Designing a nanobody against a HicB family antitoxin

The target is a type II toxin-antitoxin system HicB family antitoxin from Eubacteriales.

Target sequence: MKENYVYPAVFTKTEQGNIEITFLDFPEIIAEASSTDEALKTAQEALAISILGYLEEKRELPEASFLMEGVIYIQVWMPFFKNMAKEVYVRKSVTIPEWLDILAKKNSVNYSAALVKGIKSELGIEN

Starting nanobody, numbered sequentially along the chain: QVQLQESGGGLVQAGGSLRLSCAASGNTDSINSMGWYRQAPGKEREFVAAISSSGGTKYADSVKGRFTISRDNAKNTVYLQMNSLKPEDTAVYYCASNFRRYWGQGTQVTVSS

Here is the predicted structure of the unmutated complex.
């Protein structure tokens, strides 16, 4: 697996003074930041997240466009972003008693957060 | 740690309209953007539309002018208004957040001739 990726981004100022971030080669990326410093960080995170998604789906990454005018080239070093991820999430299918499901829905319970908290408690893991 | 639930799919005749909804729950404060993808049988999942937290939008060329994405930040819900539907739009439609990180279960849209 390649560790470094570089892709061109476009930064566009919004009417509210924020910076909209898009990538020529990643149609799904539309992100927003409040300043230039935050825009660079946001672009790196968005790019890293999208790359991880492609790899998880076992899809080939888009070929990087280059020699483009009006773009900012964003580099991501994937080990940094993988190591900075607080948690890697997995999908699990679970069943719970119907009476509990009804109450949880009525009270807008976050099922994933509740499951994580419950497993941490069983394992004696604090926060 | 974001859960997404789609709704609003179904059968519709060509030229008709349908509106999909996707409600987000969990760590919704971490959501930067939301979007829609679709997958027809035997094909790769393809991007349809995305919307940023402040309402900036992107569309795939194949749906531009016919589909409209919108969001209600207070409800953490994104919508896809699909107009002038074609048989080629038949697919399972998936809601996603933060680009490709969190996925819903999908809702079937079938467009008949």
């Amino acid at each position: 697996m390649k560790e470094n990726y570089v892709y061109p981004a476009v930064f566009t100022k919004t009417e509210q003074g924020n910076i909209e971030i898009t990538f020529l080669d990643f149609p799904e990326i539309i992100a927003e930041a409040s300043s230039t410093d935050e825009a660079l960080k946001t672009a790196q995170e968005a790019l890293a997240i999208s790359i991880l998604g492609y790899l998880e789906e076992k899809r080939e990454l888009p070929e990087a466009s280059f020699l483009m005018e009006g773009v900012i080239y964003i580099q991501v070093w994937m080990p940094f972003f993988k190591n900075m991820a607080k948690e890697v999430y997995v999908r699990k299918s679970v069943t719970i008693p119907e009476w509990l499901d009804i109450l949880a829905k009525k009270n807008s319970v976050n099922y994933s957060a509740a499951l994580v908290k419950g497993i941490k408690s069983e394992l004696g893991i604090e926060n | 740690q974001v859960q997404l639930q789609e709704s609003g799919g179904g059968l519709v005749q060509a030229g008709g309209s349908l509106r999909l909804s996707c409600a987000a729950s969990g760590n919704t404060d971490s959501i930067n953007s939301m979007g829609w993808y679709r997958q027809a049988p035997g094909k790769e999942r393809e991007f349809v539309a995305a919307i940023s937290s402040s309402g900036g939008t992107k569309y795939a060329d194949s749906v531009k002018g016919r589909f409209t994405i919108s969001r209600d930040n207070a409800k953490n819900t994104v919508y896809l208004q699909m107009n002038s539907l074609k048989p080629e739009d038949t697919a399972v439609y998936y809601c996603a957040s933060n680009f490709r990180r969190y996925w819903g279960q999908g809702t079937q849209v079938t467009v008949s001739s």

Every structure and binding outcome here is computed, and none is measured.

The first mutant is G26T+T57F+K58W. In the starting nanobody, Gly26 has no steady target contact, Thr57 grazes target Ile30, and Lys58 lies against target Pro27 and Ile30 while hydrogen bonding to the backbone of Phe26 and Pro27. Predicted binding is much weaker, so the starting design remains the baseline. The binder docks differently, with Phe57 against target Glu32 and Trp58 against target Ala31, Thr42, Glu45, Ala46 and Ile49. Losing the lysine's hydrogen bonds may release the original pose.

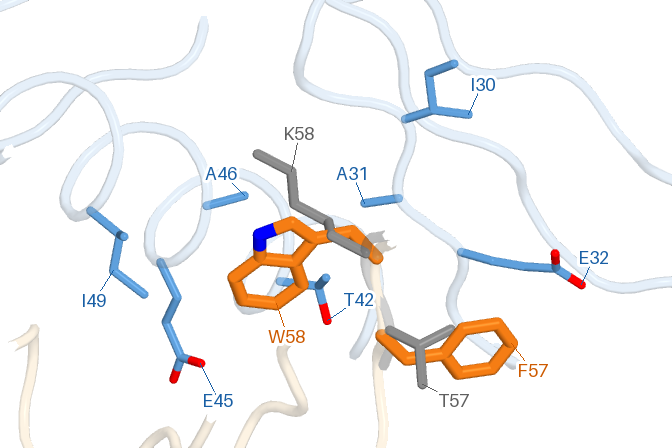
K58W and T57F near target Ile30, Glu32 and Ala46, with the old binder superposed on the new pose, old side chains gray, new ones orange and target residues blue. Only one of the repeated predictions is pictured each time, with dashes for its possible hydrogen bonds; the text follows the consensus of the predictions, so the two can differ.

In A50L+S52D+Y102F, the original Ala50 skims target Glu28 and Ile30, Ser52 rests on that isoleucine, and Tyr102 has no steady partner. This mutant ranks far lower and yields no reliable pose. Leucine may crowd the interface, and aspartate may be repelled by this acidic part of the target.

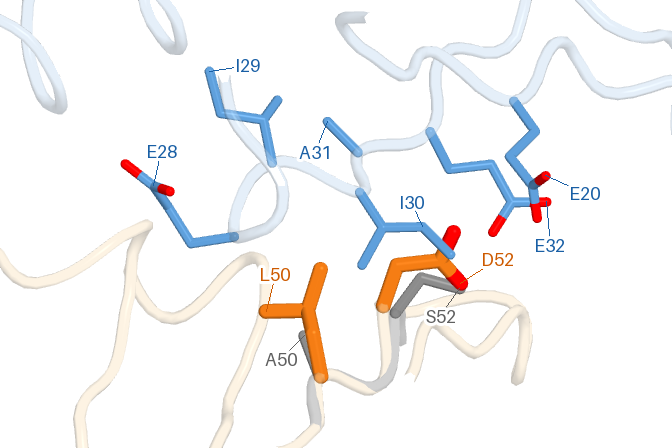
S52D and A50L, overlaid on the baseline pose near target Glu28, Ile30 and Glu32.

G26H+I51Y+K58L replaces the noncontacting Gly26, Ile51 at the edge of target Ile30, and the backbone-binding Lys58. It comes out far behind in the prediction. The pose shifts, putting Leu58 against target Ala46, while His26 and Tyr51 find no steady contact. A leucine side chain cannot donate hydrogen bonds, which again suggests that position 58 helps set the docking geometry.

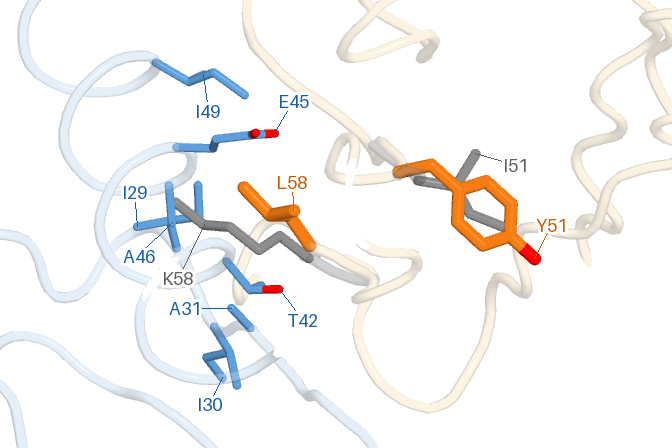
K58L and I51Y near target Ile30 and Ala46, with the old binder superposed on the new pose.

S33G+A50L+G56Y changes small binder residues around target Ile30. Ser33 leans on it, while Ala50 and Gly56 brush it along with target Glu28 and Glu20, respectively. The mutant underperforms badly in silico and cannot be placed with confidence. Added bulk or a more flexible CDR1 loop could be responsible.

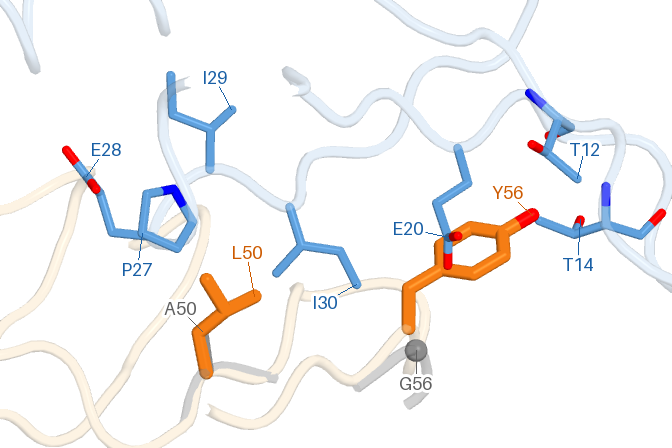
G56Y and A50L, overlaid on the baseline pose near target Glu20, Glu28 and Ile30.

R101L alters a CDR3 arginine that lies against target Ile49. Predicted binding is stronger, and this mutant becomes the baseline. Leu101 touches the same helical isoleucine, probably suiting it better because it offers a nonpolar surface without bringing along a charge that needs solvation.

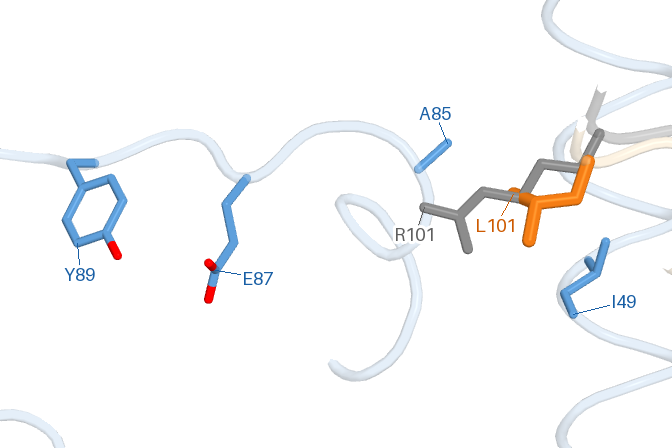
R101L, shown with target Ile49, Ala85, Glu87 and Tyr89.

R100S changes the neighboring binder residue. Arg100 forms salt bridges with target Glu28 and Glu57, covers Gly53 and Tyr54, and hydrogen bonds to that tyrosine, although it sits near the like-charged target Arg59. The modelled interface deteriorates sharply. Ser100 touches target Glu28 and hydrogen bonds to target Ser50, but the salt bridges disappear, as do the bonds from binder Asn32 and Ser33 to the target backbone. A few new contacts elsewhere do not compensate, so reach and positive charge appear important here.

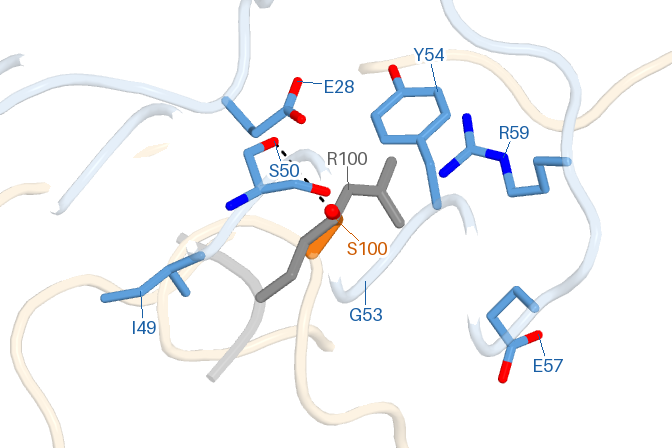
R100S among target Glu28, Ser50, Tyr54 and Glu57.

N32Y+S52V+K58Y replaces Asn32, which touches target Ala31 and bonds to the backbone of target Glu32, together with Ser52 and Lys58, both against target Ile30. In this baseline the lysine also bonds to the backbone of target Phe26, Pro27 and Ile29. The mutant ranks much lower, with no dependable pose. Disrupted backbone recognition is a plausible cause, though the substitutions cannot be separated.

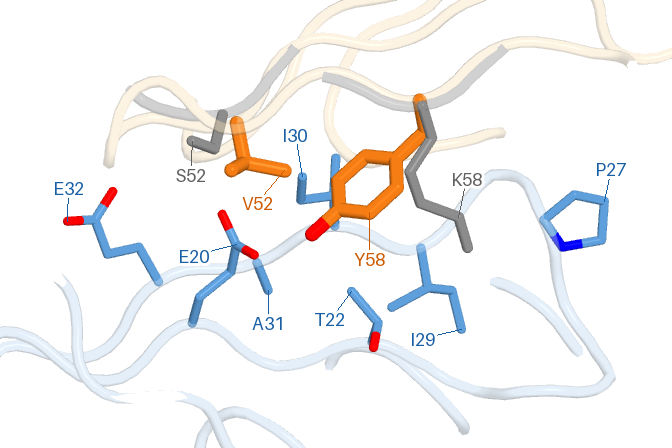
K58Y and S52V, overlaid on the baseline pose near target Pro27, Ile29 and Ile30.

S52T+S53T+K58R revisits Ser52 and Lys58 beside target Ile30 and also changes Ser53, which hydrogen bonds to target Glu32. It comes out ahead in the prediction, and all three substitutions join Leu101 in the baseline. Thr52 spreads across target Ile30, Ala31 and Glu32, whereas Thr53 only grazes the glutamate. Arg58 keeps the lysine's partners, adding contact with target Thr22 and a bond to the backbone of target Phe23. Its broad guanidinium group probably suits this cluster of carbonyls, though the threonines may contribute.

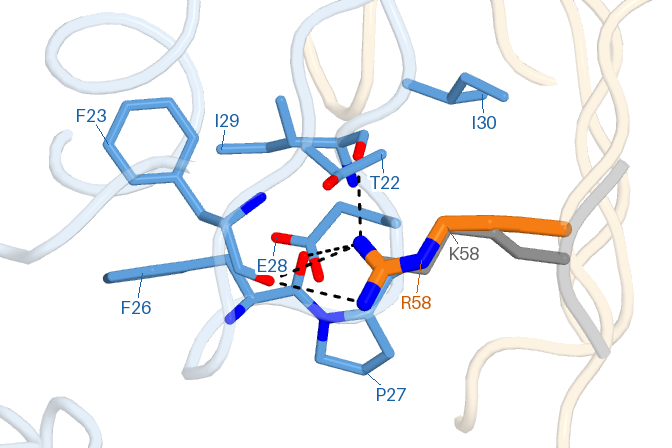
K58R beside target Thr22, Phe23, Phe26, Pro27 and Ile29.

G56S+R58K+F99S alters Gly56, which skims target Glu20 and Ile30, the backbone-binding Arg58, and Phe99, which sits among target Ile29, Ala31, Ala46 and Ile49. Predicted binding is far weaker. Ser56 makes only glancing contacts, and Lys58 gives up target Thr22 and Phe23. Ser99 turns to target Glu28 and Ser50, leaving the hydrophobic patch, which is likely a substantial part of the cost.

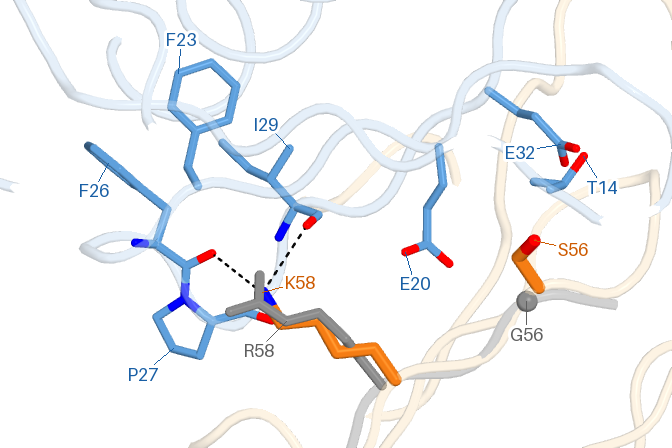
R58K and G56S with target Glu20, Phe23, Phe26 and Pro27.

N32L+G56R+R100A replaces Asn32 at target Ala31 and Glu32, Gly56 near target Glu20, and Arg100 between target Glu28 and Glu57. The mutant falls far behind the baseline in the prediction. Arg56 gains a salt bridge to target Glu20, but Leu32 and Ala100 scarcely reach the target, and binder Glu44 loses its bridge to target Arg59. The lost polar contacts seem to outweigh the gain, consistent with R100S.

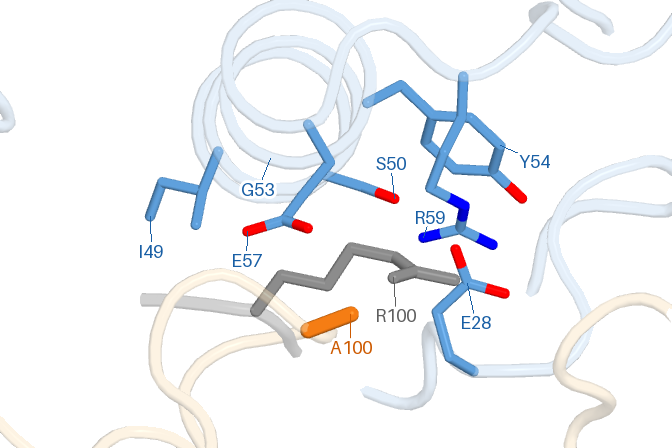
R100A with target Glu28, Gly53, Tyr54 and Glu57.

G56R+F99Y+R100K changes the lightly contacting Gly56, Phe99 on the hydrophobic patch, and the salt-bridging Arg100. The modelled interface improves, and all three substitutions enter the baseline. Arg56 pairs with target Glu20 and lies against target Thr14 and Glu32. Tyr99 preserves the phenylalanine's contacts, while Lys100 keeps the bridge to target Glu57, though not the one to Glu28. The new charge pair may supply the gain now that position 100 stays long and positive, but no mutant isolates it.

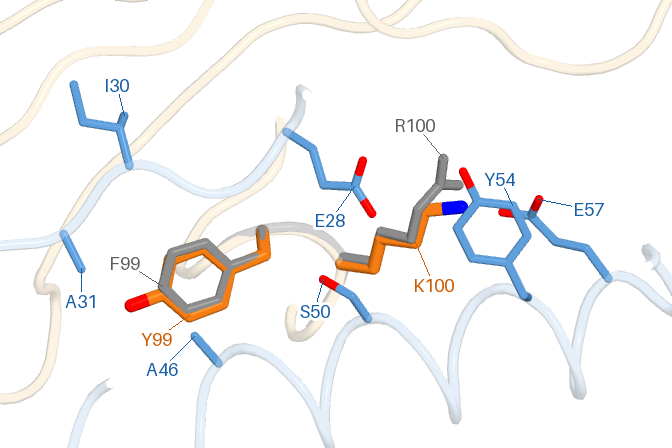
R100K and F99Y with target Glu28, Ala31, Ala46, Tyr54 and Glu57.

L101I exchanges the binder leucine on target Ile49 for its isomer. The mutant ranks far lower. Ile101 still touches that residue, yet binder Asn32 and Ser33 lose their bonds to the target backbone. Branching nearer the main chain might shift CDR3 and tilt the binder, but the local contacts do not explain so large an effect.

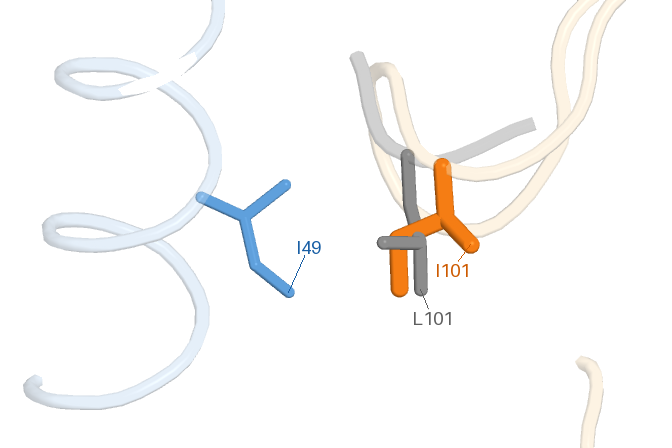
L101I beside target Ile49.

In N32R+A50Y+R58W, the outgoing Asn32 and Arg58 both bond to the target backbone, and Ala50 brushes target Glu28 and Ile30. This combination heavily underperforms in silico, and no trustworthy pose emerges. Tryptophan cannot reproduce arginine's array of hydrogen bond donors, and the larger residues at 32 and 50 may not fit.

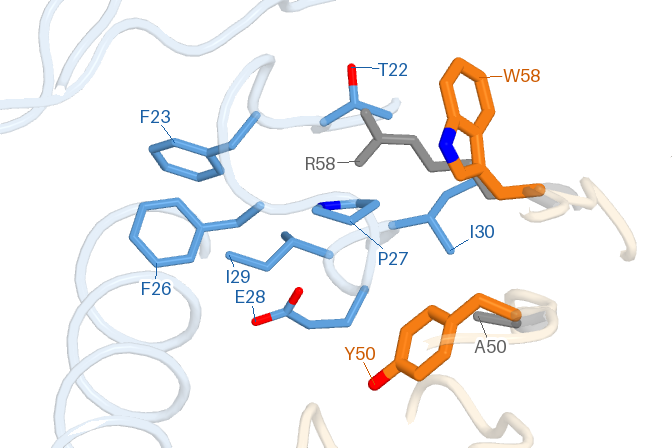
R58W and A50Y, overlaid on the baseline pose near target Phe23, Pro27, Glu28 and Ile30.

N32P+R56K+T57N changes Asn32 on the target backbone, Arg56 paired with target Glu20, and Thr57 at the fringe of target Ile30. Much weaker binding is predicted. Pro32 has no steady contact, Lys56 rests on target Ile30 without the salt bridge, and Asn57 stays peripheral. Binder Ser33 and Arg45 also lose hydrogen bonds, although Lys100 gains a bridge to target Glu28. Both CDR1 and CDR2 appear to loosen their hold.

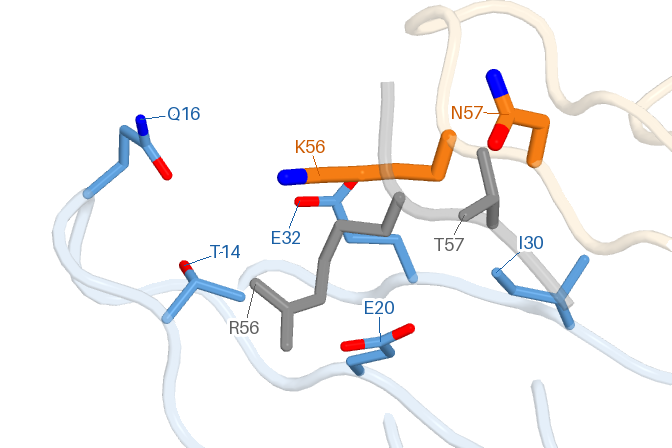
R56K and T57N near target Thr14, Glu20, Ile30 and Glu32.

S33F+K100D+L101F replaces Ser33, bonded to the backbone of target Ile30, Lys100, paired with target Glu57, and Leu101 on target Ile49. The prediction puts it far behind and gives no reliable pose. Aspartate would face the target's Glu28 and Glu57, making repulsion likely, and either phenylalanine could add crowding.

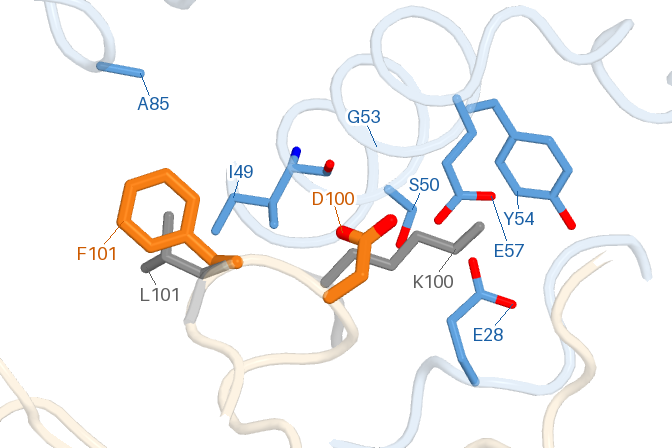
K100D and L101F, overlaid on the baseline pose near target Glu28, Ile49 and Glu57.

S54D+T57R+K100Q alters Ser54, which hydrogen bonds to target Glu32, Thr57 near target Ile30, and the salt-bridging Lys100. The modelled interface deteriorates greatly. Asp54 brings a negative charge close to target Glu32, and Arg57 remains marginal. Gln100 hydrogen bonds to target Glu28, Tyr54 and Arg59 but cannot form a salt bridge. Binder Arg56 gains a bridge to target Glu32, while Asn32 and Ser33 lose their bonds to the target backbone. Poorer charge matching at 54 and 100 is a likely cause.

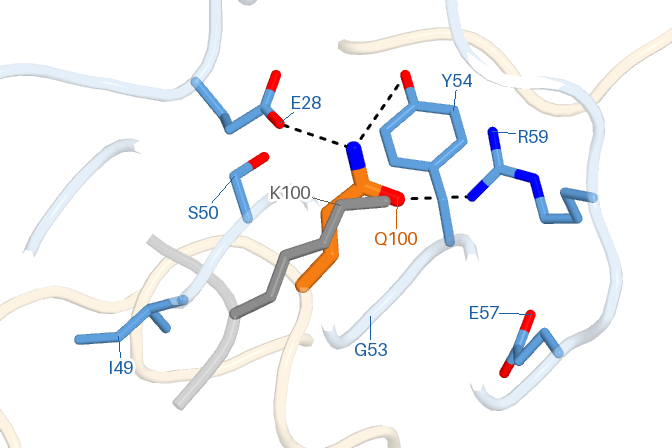
K100Q among target Glu28, Tyr54, Glu57 and Arg59.

The best design overall is S52T+S53T+G56R+K58R+F99Y+R100K+R101L, whose predicted binding is far stronger than the starting nanobody's and whose interface is modelled with confidence.

Final sequence: QVQLQESGGGLVQAGGSLRLSCAASGNTDSINSMGWYRQAPGKEREFVAAITTSGRTRYADSVKGRFTISRDNAKNTVYLQMNSLKPEDTAVYYCASNYKLYWGQGTQVTVSS

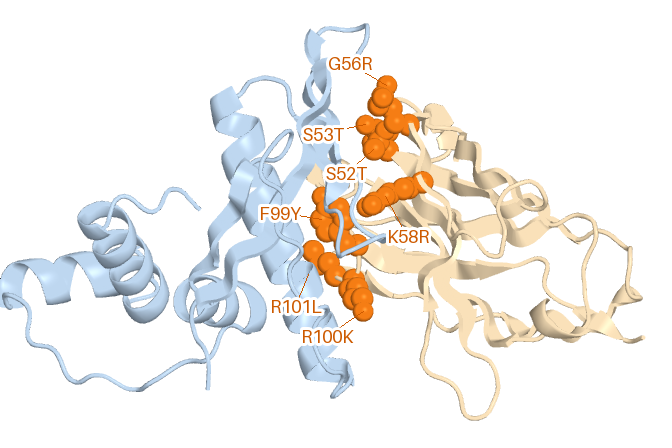
The final complex, with the target pale blue, the binder pale orange and side chains that differ from the start as orange spheres.

The predictions favor a binder that brings long, positive side chains to this target's glutamates and exposed backbone. Arginine at 58 bonds to the backbone of target Phe23, Phe26, Pro27 and Ile29, arginine at 56 pairs with target Glu20, and lysine or arginine at 100 reaches target Glu57. For the hydrophobic patch around target Ala46 and Ile49, they favor an aromatic ring at 99 and specifically leucine at 101. Small polar residues at 32, 33, 52 and 54 follow the target from Ile30 to Glu32. In the framework, Tyr37 and Phe47 cover target Glu28, while Glu44 and Arg45 engage target Arg59.

The clearest things to avoid are serine at 100 and isoleucine at 101, each tested alone. With less certainty, because they come in combinations, the predictions also disfavor other neutral or acidic residues at 100, aromatic or aliphatic residues at 58, bulk at 50, aspartate at 52 or 54, serine at 99, and replacement of Asn32 or Ser33.